Q: The target is ferredoxin from the Bacteroidota/Chlorobiota group: MIPTPRSMADTREREISGQTVRIDRTLCIGSGNCTNIAPEIYVIREDNIVDFQDETPDIEQGRLEEAAALCPVDALIVEDEEGERIVP

The starting design is a 93-residue minibinder: PPPSPGEELSADERFRRDAEFEKRMIRSILNLSPAEARVALREILLEMKGAGADLVANADRVIARIENSPNPEMTDDRRESLRYLREAARELQ

Predicted structure:
Amino acid sequence: MIPTPRSMADTREREISGQTVRIDRTLCIGSGNCTNIAPEIYVIREDNIVDFQDETPDIEQGRLEEAAALCPVDALIVEDEEGERIVP
Amino acid sequence: PPPSPGEELSADERFRRDAEFEKRMIRSILNLSPAEARVALREILLEMKGAGADLVANADRVIARIENSPNPEMTDDRRESLRYLREAARELQ
Repeated sequence: MIPTPRSMADTREREISGQTVRIDRTLCIGSGNCTNIAPEIYVIREDNIVDFQDETPDIEQGRLEEAAALCPVDALIVEDEEGERIVP
Repeated sequence: PPPSPGEELSADERFRRDAEFEKRMIRSILNLSPAEARVALREILLEMKGAGADLVANADRVIARIENSPNPEMTDDRRESLRYLREAARELQ
């Protein structure tokens, strides 16, 4: 196994509802809590790791934040419009 | 025995309650030594019991999620903590 800096390659980012959402796919354990709260935003792919849906609508900010907050491993990060971390 | 205020949780509220407990159990197993995890897990299980949550169902779900996870390497420490969780949930249920 070759240790390669994969943080950017394994990190997904999208602006949703004016907030920046980041997924660190190296941390995800496939719990599915985020997809239960925000199924139009998140999907668990065949590798059992979360990713964004192909298209992500603007949803209520509170629901977006809750979906991220339920991640048991803090794989989901939400930042506000000013770049301040909201979740975790 | 009378129910506590708010005992009639909706399915969504039960899911969120259980998700918060599971989050705490998973973090304990992944981030703490087995000795520390035992203390944290016992406290979490007792809180779950007081809240009316199903200890065995929640513990078994956590165990399955960690054992089937693609990311955290399964170490001897984590196996020990999972074994404790399995046994303690059944003891306290």

How does it sit on the target?

A: Binder helix 1 lies across target Ile37, Leu70 and Pro72, forming salt bridges with Glu66 and Asp74. Helix 3 and the following loop meet the target around Thr26, Ile29, Ser31 and Ile49. All structures and outcomes here are computed predictions, untested by experiment. Each design is compared with the template, the best design so far.

Q: What does p.Arg16Gln + p.Glu20Asp do?

A: In helix 1, binder Arg16 pairs with target Glu66, and binder Glu20 rests on target Leu70. Predicted binding is weaker. No reliable pose emerges; losing the charge pair may matter, but neither mutation is isolated.

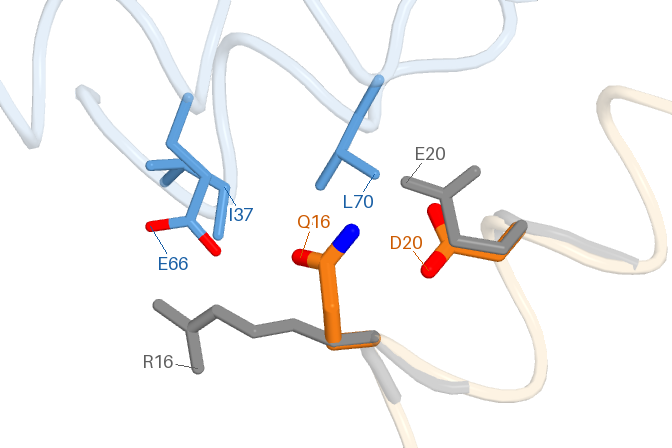
p.Arg16Gln + p.Glu20Asp overlaid on the template's pose, with old side chains gray, new ones orange, and target Ile37, Glu66 and Leu70 blue. Throughout, dashed lines are the polar contacts of just the one model drawn; the discussion ignores those that don't recur across predictions.

Q: And p.Arg16Gly + p.Leu30Phe?

A: Besides the partner of target Glu66, this changes binder Leu30, also in helix 1, which only grazes target Val73. The pair is computed to be unfavorable. Its placement is uncertain. Glycine removes the charge and may loosen helix 1, though phenylalanine could also contribute.

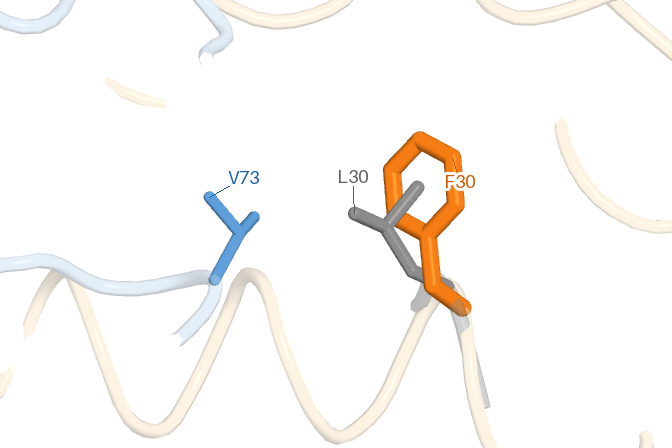
p.Leu30Phe overlaid on the template's pose, near target Val73.

Q: What about p.Pro72Val?

A: Binder Pro72, in the loop, lies against target Ile29. Predicted binding is stronger, and this becomes the template. Valine keeps that contact, while binder Asn71 gains a hydrogen bond to the target's Thr26 backbone. Removing proline's rigid ring may let the loop settle.

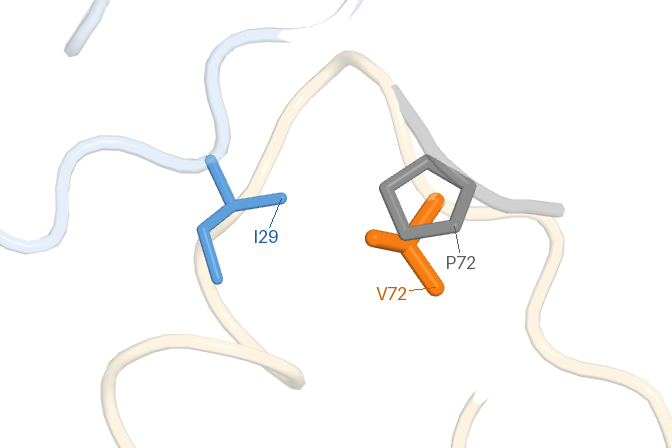
p.Pro72Val beside target Ile29.

Q: How does p.Ala19Asn fare?

A: Binder Ala19, in helix 1, touches target Leu70. The mutation is computed to be unfavorable. There is no dependable pose, but a larger, polar side chain may fit poorly against leucine.

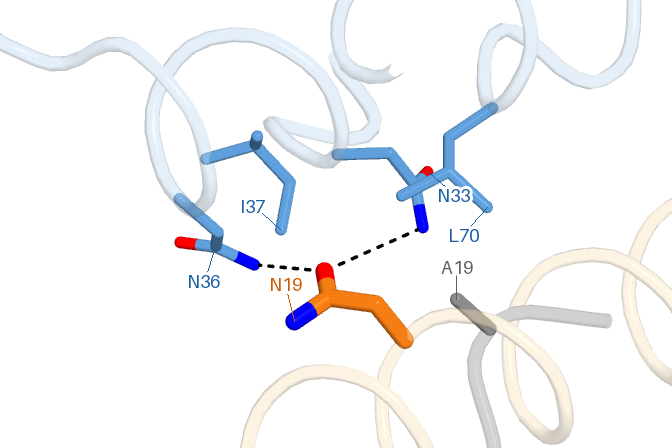
p.Ala19Asn with target Asn33, Asn36, Ile37 and Leu70.

Q: And p.Glu73Tyr?

A: Binder Glu73, in the loop, has no lasting contact with the target. Predicted binding is essentially unchanged, so the template stays. Tyrosine finds no steady partner either, which probably explains the indifference.

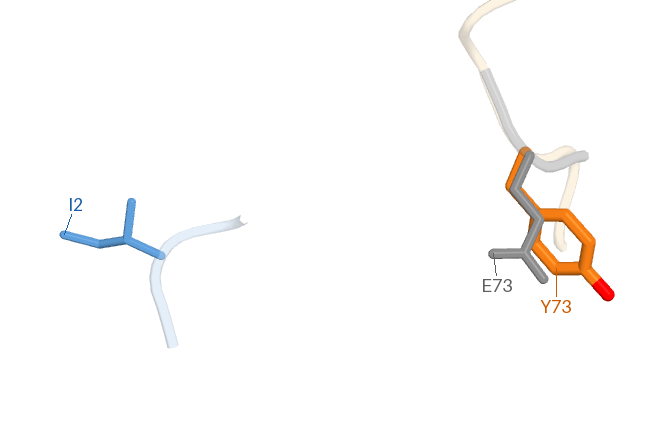
p.Glu73Tyr with target Ile2.

Q: What happens with p.Asn71Val?

A: Binder Asn71 hydrogen-bonds to the backbone of target Arg25, Thr26 and Cys28, and leans on Thr26. Predicted binding weakens. Valine still touches Thr26, but its side chain cannot form hydrogen bonds, so the loop likely loses an anchor.

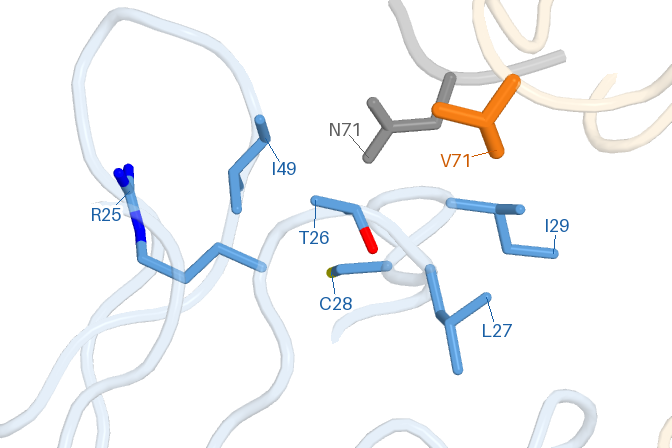
p.Asn71Val with target Arg25 through Ile29, and Ile49.

Q: What about p.Ala19Glu?

A: This replaces the binder's methyl group against target Leu70. It is computed to be unfavorable. The pose is unresolved; as with asparagine, added size and polarity may be the trouble, now with a charge too.

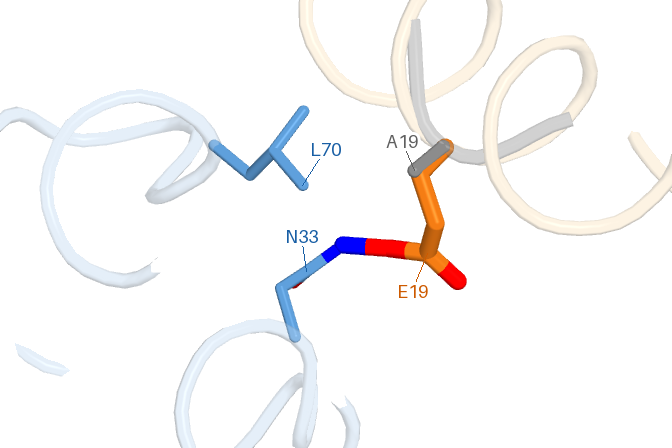
p.Ala19Glu near target Asn33 and Leu70.

Q: And p.Arg27Lys + p.Pro70Ile?

A: Binder Arg27, in helix 1, pairs with target Asp74, touches target Pro72 and hydrogen-bonds to its backbone. Binder Pro70, in the loop, meets target Ile49. Together the mutations are computed to be favorable, and both join the template. Lysine keeps only the salt bridge, isoleucine still meets Ile49, and binder Asn68 loses a backbone hydrogen bond to target Asn48. These contacts do not explain the gain, and neither mutation can be credited alone.

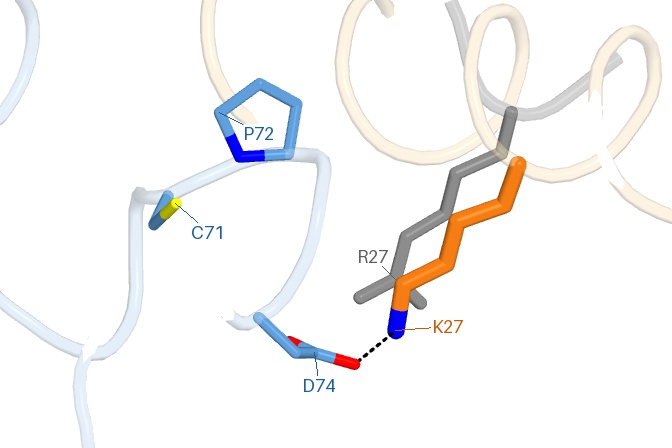
p.Arg27Lys with target Cys71, Pro72 and Asp74.

Q: What does p.Phe15Lys + p.Lys27Ile do?

A: In helix 1, binder Phe15 covers target Asn33, Asn36 and Ile37, while binder Lys27 pairs with target Asp74. Predicted binding is far weaker. No trustworthy pose remains, plausibly because aromatic packing and a salt bridge disappear together.

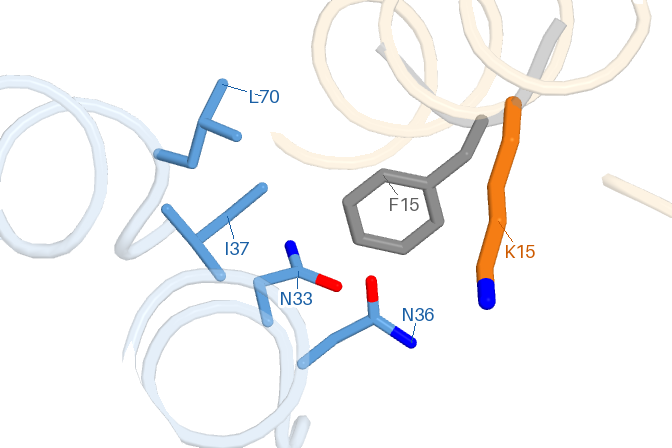
p.Phe15Lys overlaid on the template's pose, with target Asn33, Asn36, Ile37 and Leu70.

Q: And p.Phe15Met + p.Lys23Ala?

A: Binder Phe15 covers that same patch. Binder Lys23, further along the helix, hydrogen-bonds to the target's Ala69 backbone, lies against its Pro72 and pairs with its Asp74. This design is computed to be unfavorable. Methionine retains target Asn36 and Ile37 but not Asn33, and alanine retains only target Pro72, which binder Lys27 now also touches. Either the reduced packing or the lost polar bonds could be responsible.

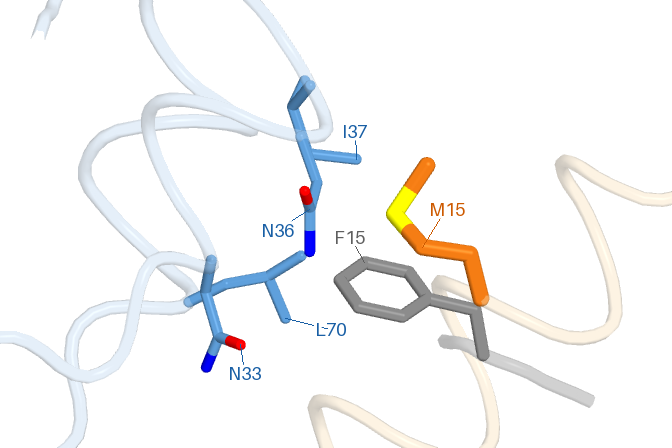
p.Phe15Met with target Asn33, Asn36, Ile37 and Leu70.

Q: How about p.Ala19Asn + p.Arg65Leu?

A: Binder Ala19 touches target Leu70. Binder Arg65, in helix 3, rests on target Ser31 and hydrogen-bonds to its backbone. The pair gives weaker predicted binding. Asparagine touches Leu70 and bonds to its backbone, while leucine packs against target Ile29 and Ser31. Asparagine may contribute to the decline despite its new bond, since it is also unfavorable alone on an earlier template.

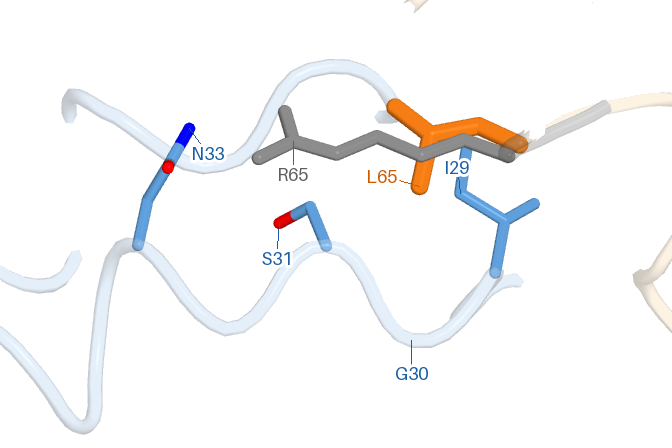
p.Arg65Leu with target Ile29, Gly30, Ser31 and Asn33.

Q: What about p.Ala19His + p.Lys23Ser?

A: Binder Ala19 touches target Leu70, and binder Lys23 engages target Ala69, Pro72 and Asp74. The pair is computed to be highly unfavorable. No clear pose emerges. Histidine may crowd Leu70, while serine lacks lysine's reach and charge.

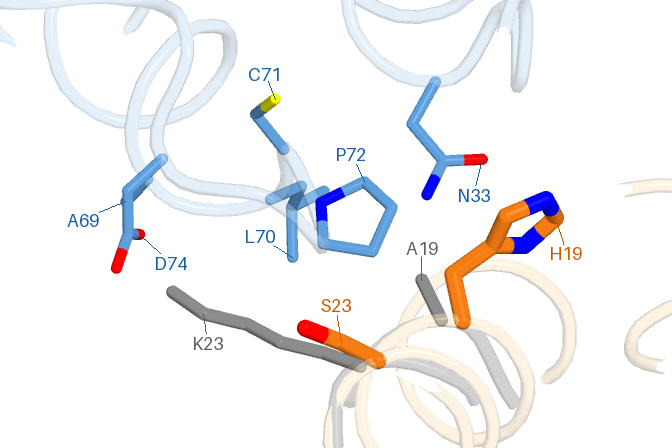
p.Ala19His + p.Lys23Ser overlaid on the template's pose, with target Asn33, Ala69, Leu70, Pro72 and Asp74.

Q: And p.Arg16Lys + p.Asn71Asp?

A: Binder Arg16 pairs with target Glu66, and binder Asn71 bonds to the target backbone around Thr26. Predicted binding is much weaker. The pose is uncertain. Aspartate lacks asparagine's hydrogen-bond donor, and lysine may pair differently, but their effects cannot be separated.

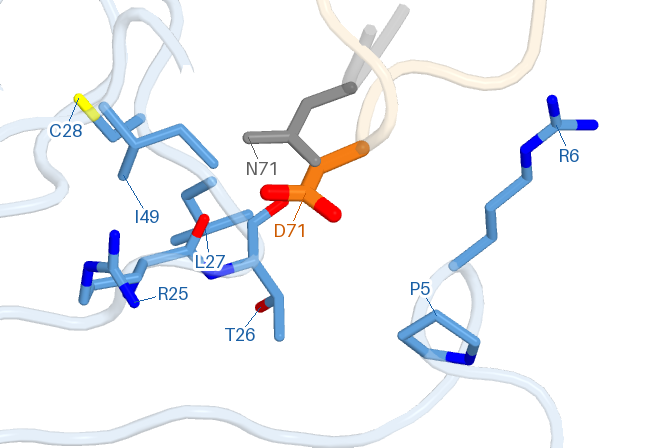
p.Asn71Asp with target Arg25 through Cys28, and Ile49.

Q: How does p.Arg65Leu fare by itself?

A: This replaces only the binder's helix 3 arginine, which rests on target Ser31 and bonds to its backbone. Predicted binding is far stronger, making this the template. Leucine contacts target Ile29 and Ser31, and binder Phe15 reaches target Leu70. New hydrogen bonds join binder Glu22 to target Asn33, and binder Arg61 to the target's Ser31 backbone. Nonpolar packing against Ile29 may seat both helices better. The contrast also points to binder Asn19 as the liability in p.Ala19Asn + p.Arg65Leu.

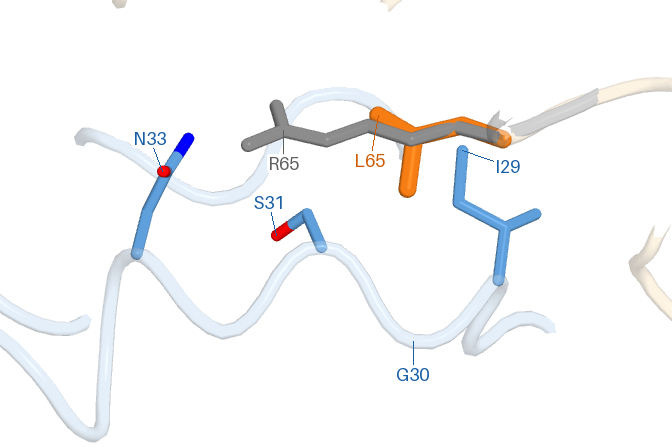
p.Arg65Leu alone, with target Ile29, Gly30, Ser31 and Asn33.

Q: What does p.Arg61Gln do?

A: Binder Arg61, in helix 3, hydrogen-bonds to target Asn33 and the Ser31 backbone. The mutation is computed to be unfavorable. Glutamine makes no steady contact, and binder Phe15, Glu22 and Leu65 lose target Leu70, Asn33 and Ile29, respectively. Arginine's reach may hold the arrangement together.

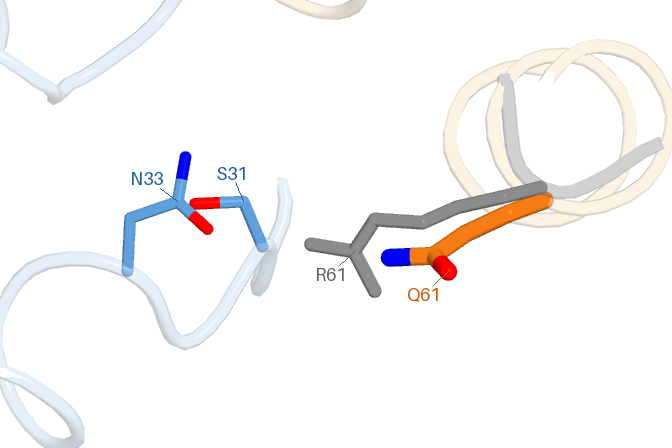
p.Arg61Gln with target Ser31 and Asn33.

Q: And p.Lys23Trp?

A: Binder Lys23 engages target Ala69, Pro72 and Asp74. Predicted binding becomes far weaker. Tryptophan touches target Leu70 and Pro72 and bonds to the Cys71 backbone, but the salt bridge and Ala69 bond vanish. Binder Asn71 gains target Leu27, yet binder Phe15 and Ala19 lose target Leu70, and binder Glu22 loses target Asn33. The bulky ring probably displaces helix 1.

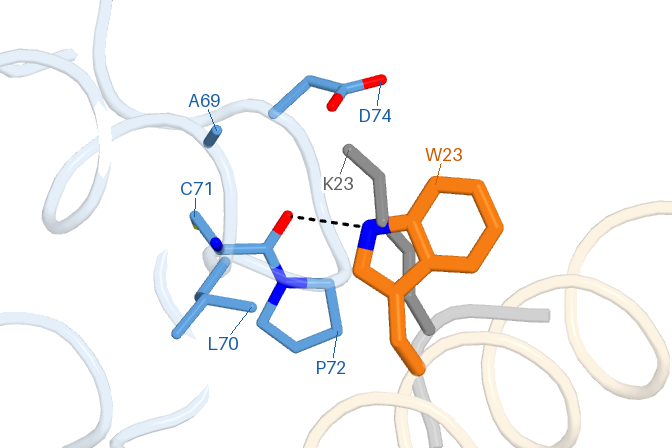
p.Lys23Trp with target Ala69 through Pro72, and Asp74.

Q: Which design is best overall?

A: It carries p.Arg27Lys + p.Arg65Leu + p.Pro70Ile + p.Pro72Val, with far stronger predicted binding than the start: PPPSPGEELSADERFRRDAEFEKRMIKSILNLSPAEARVALREILLEMKGAGADLVANADRVIALIENSINVEMTDDRRESLRYLREAARELQ

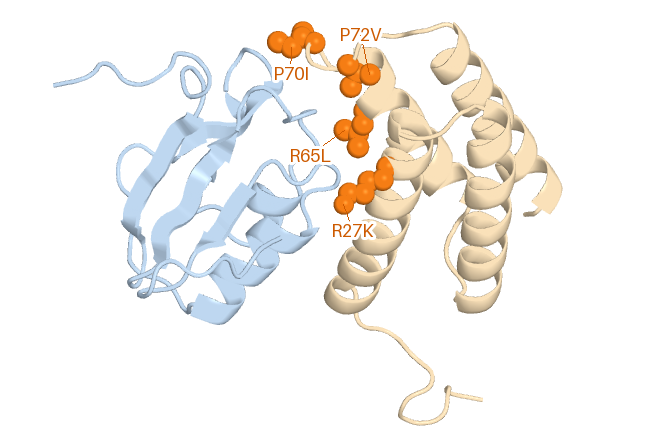
The final complex, with the target pale blue, the binder pale orange and side chains that differ from the start as orange spheres.

Q: What does this target want from a binder?

A: On helix 1, the predictions favor aromatic Phe15 over target Ile37 and its neighbors, small Ala19 against target Leu70, and positive side chains at binder positions 16, 23 and 27 facing target Glu66 and Asp74. On helix 3, they favor long, hydrogen-bonding Arg61 and nonpolar Leu65, the latter against target Ile29. In the loop, they favor the Asn71 amide for the target's backbone and valine over proline at binder position 72. They disfavor larger polar residues at binder position 19, bulk in place of Lys23, and giving up the hydrogen bonds of Arg61 or Asn71.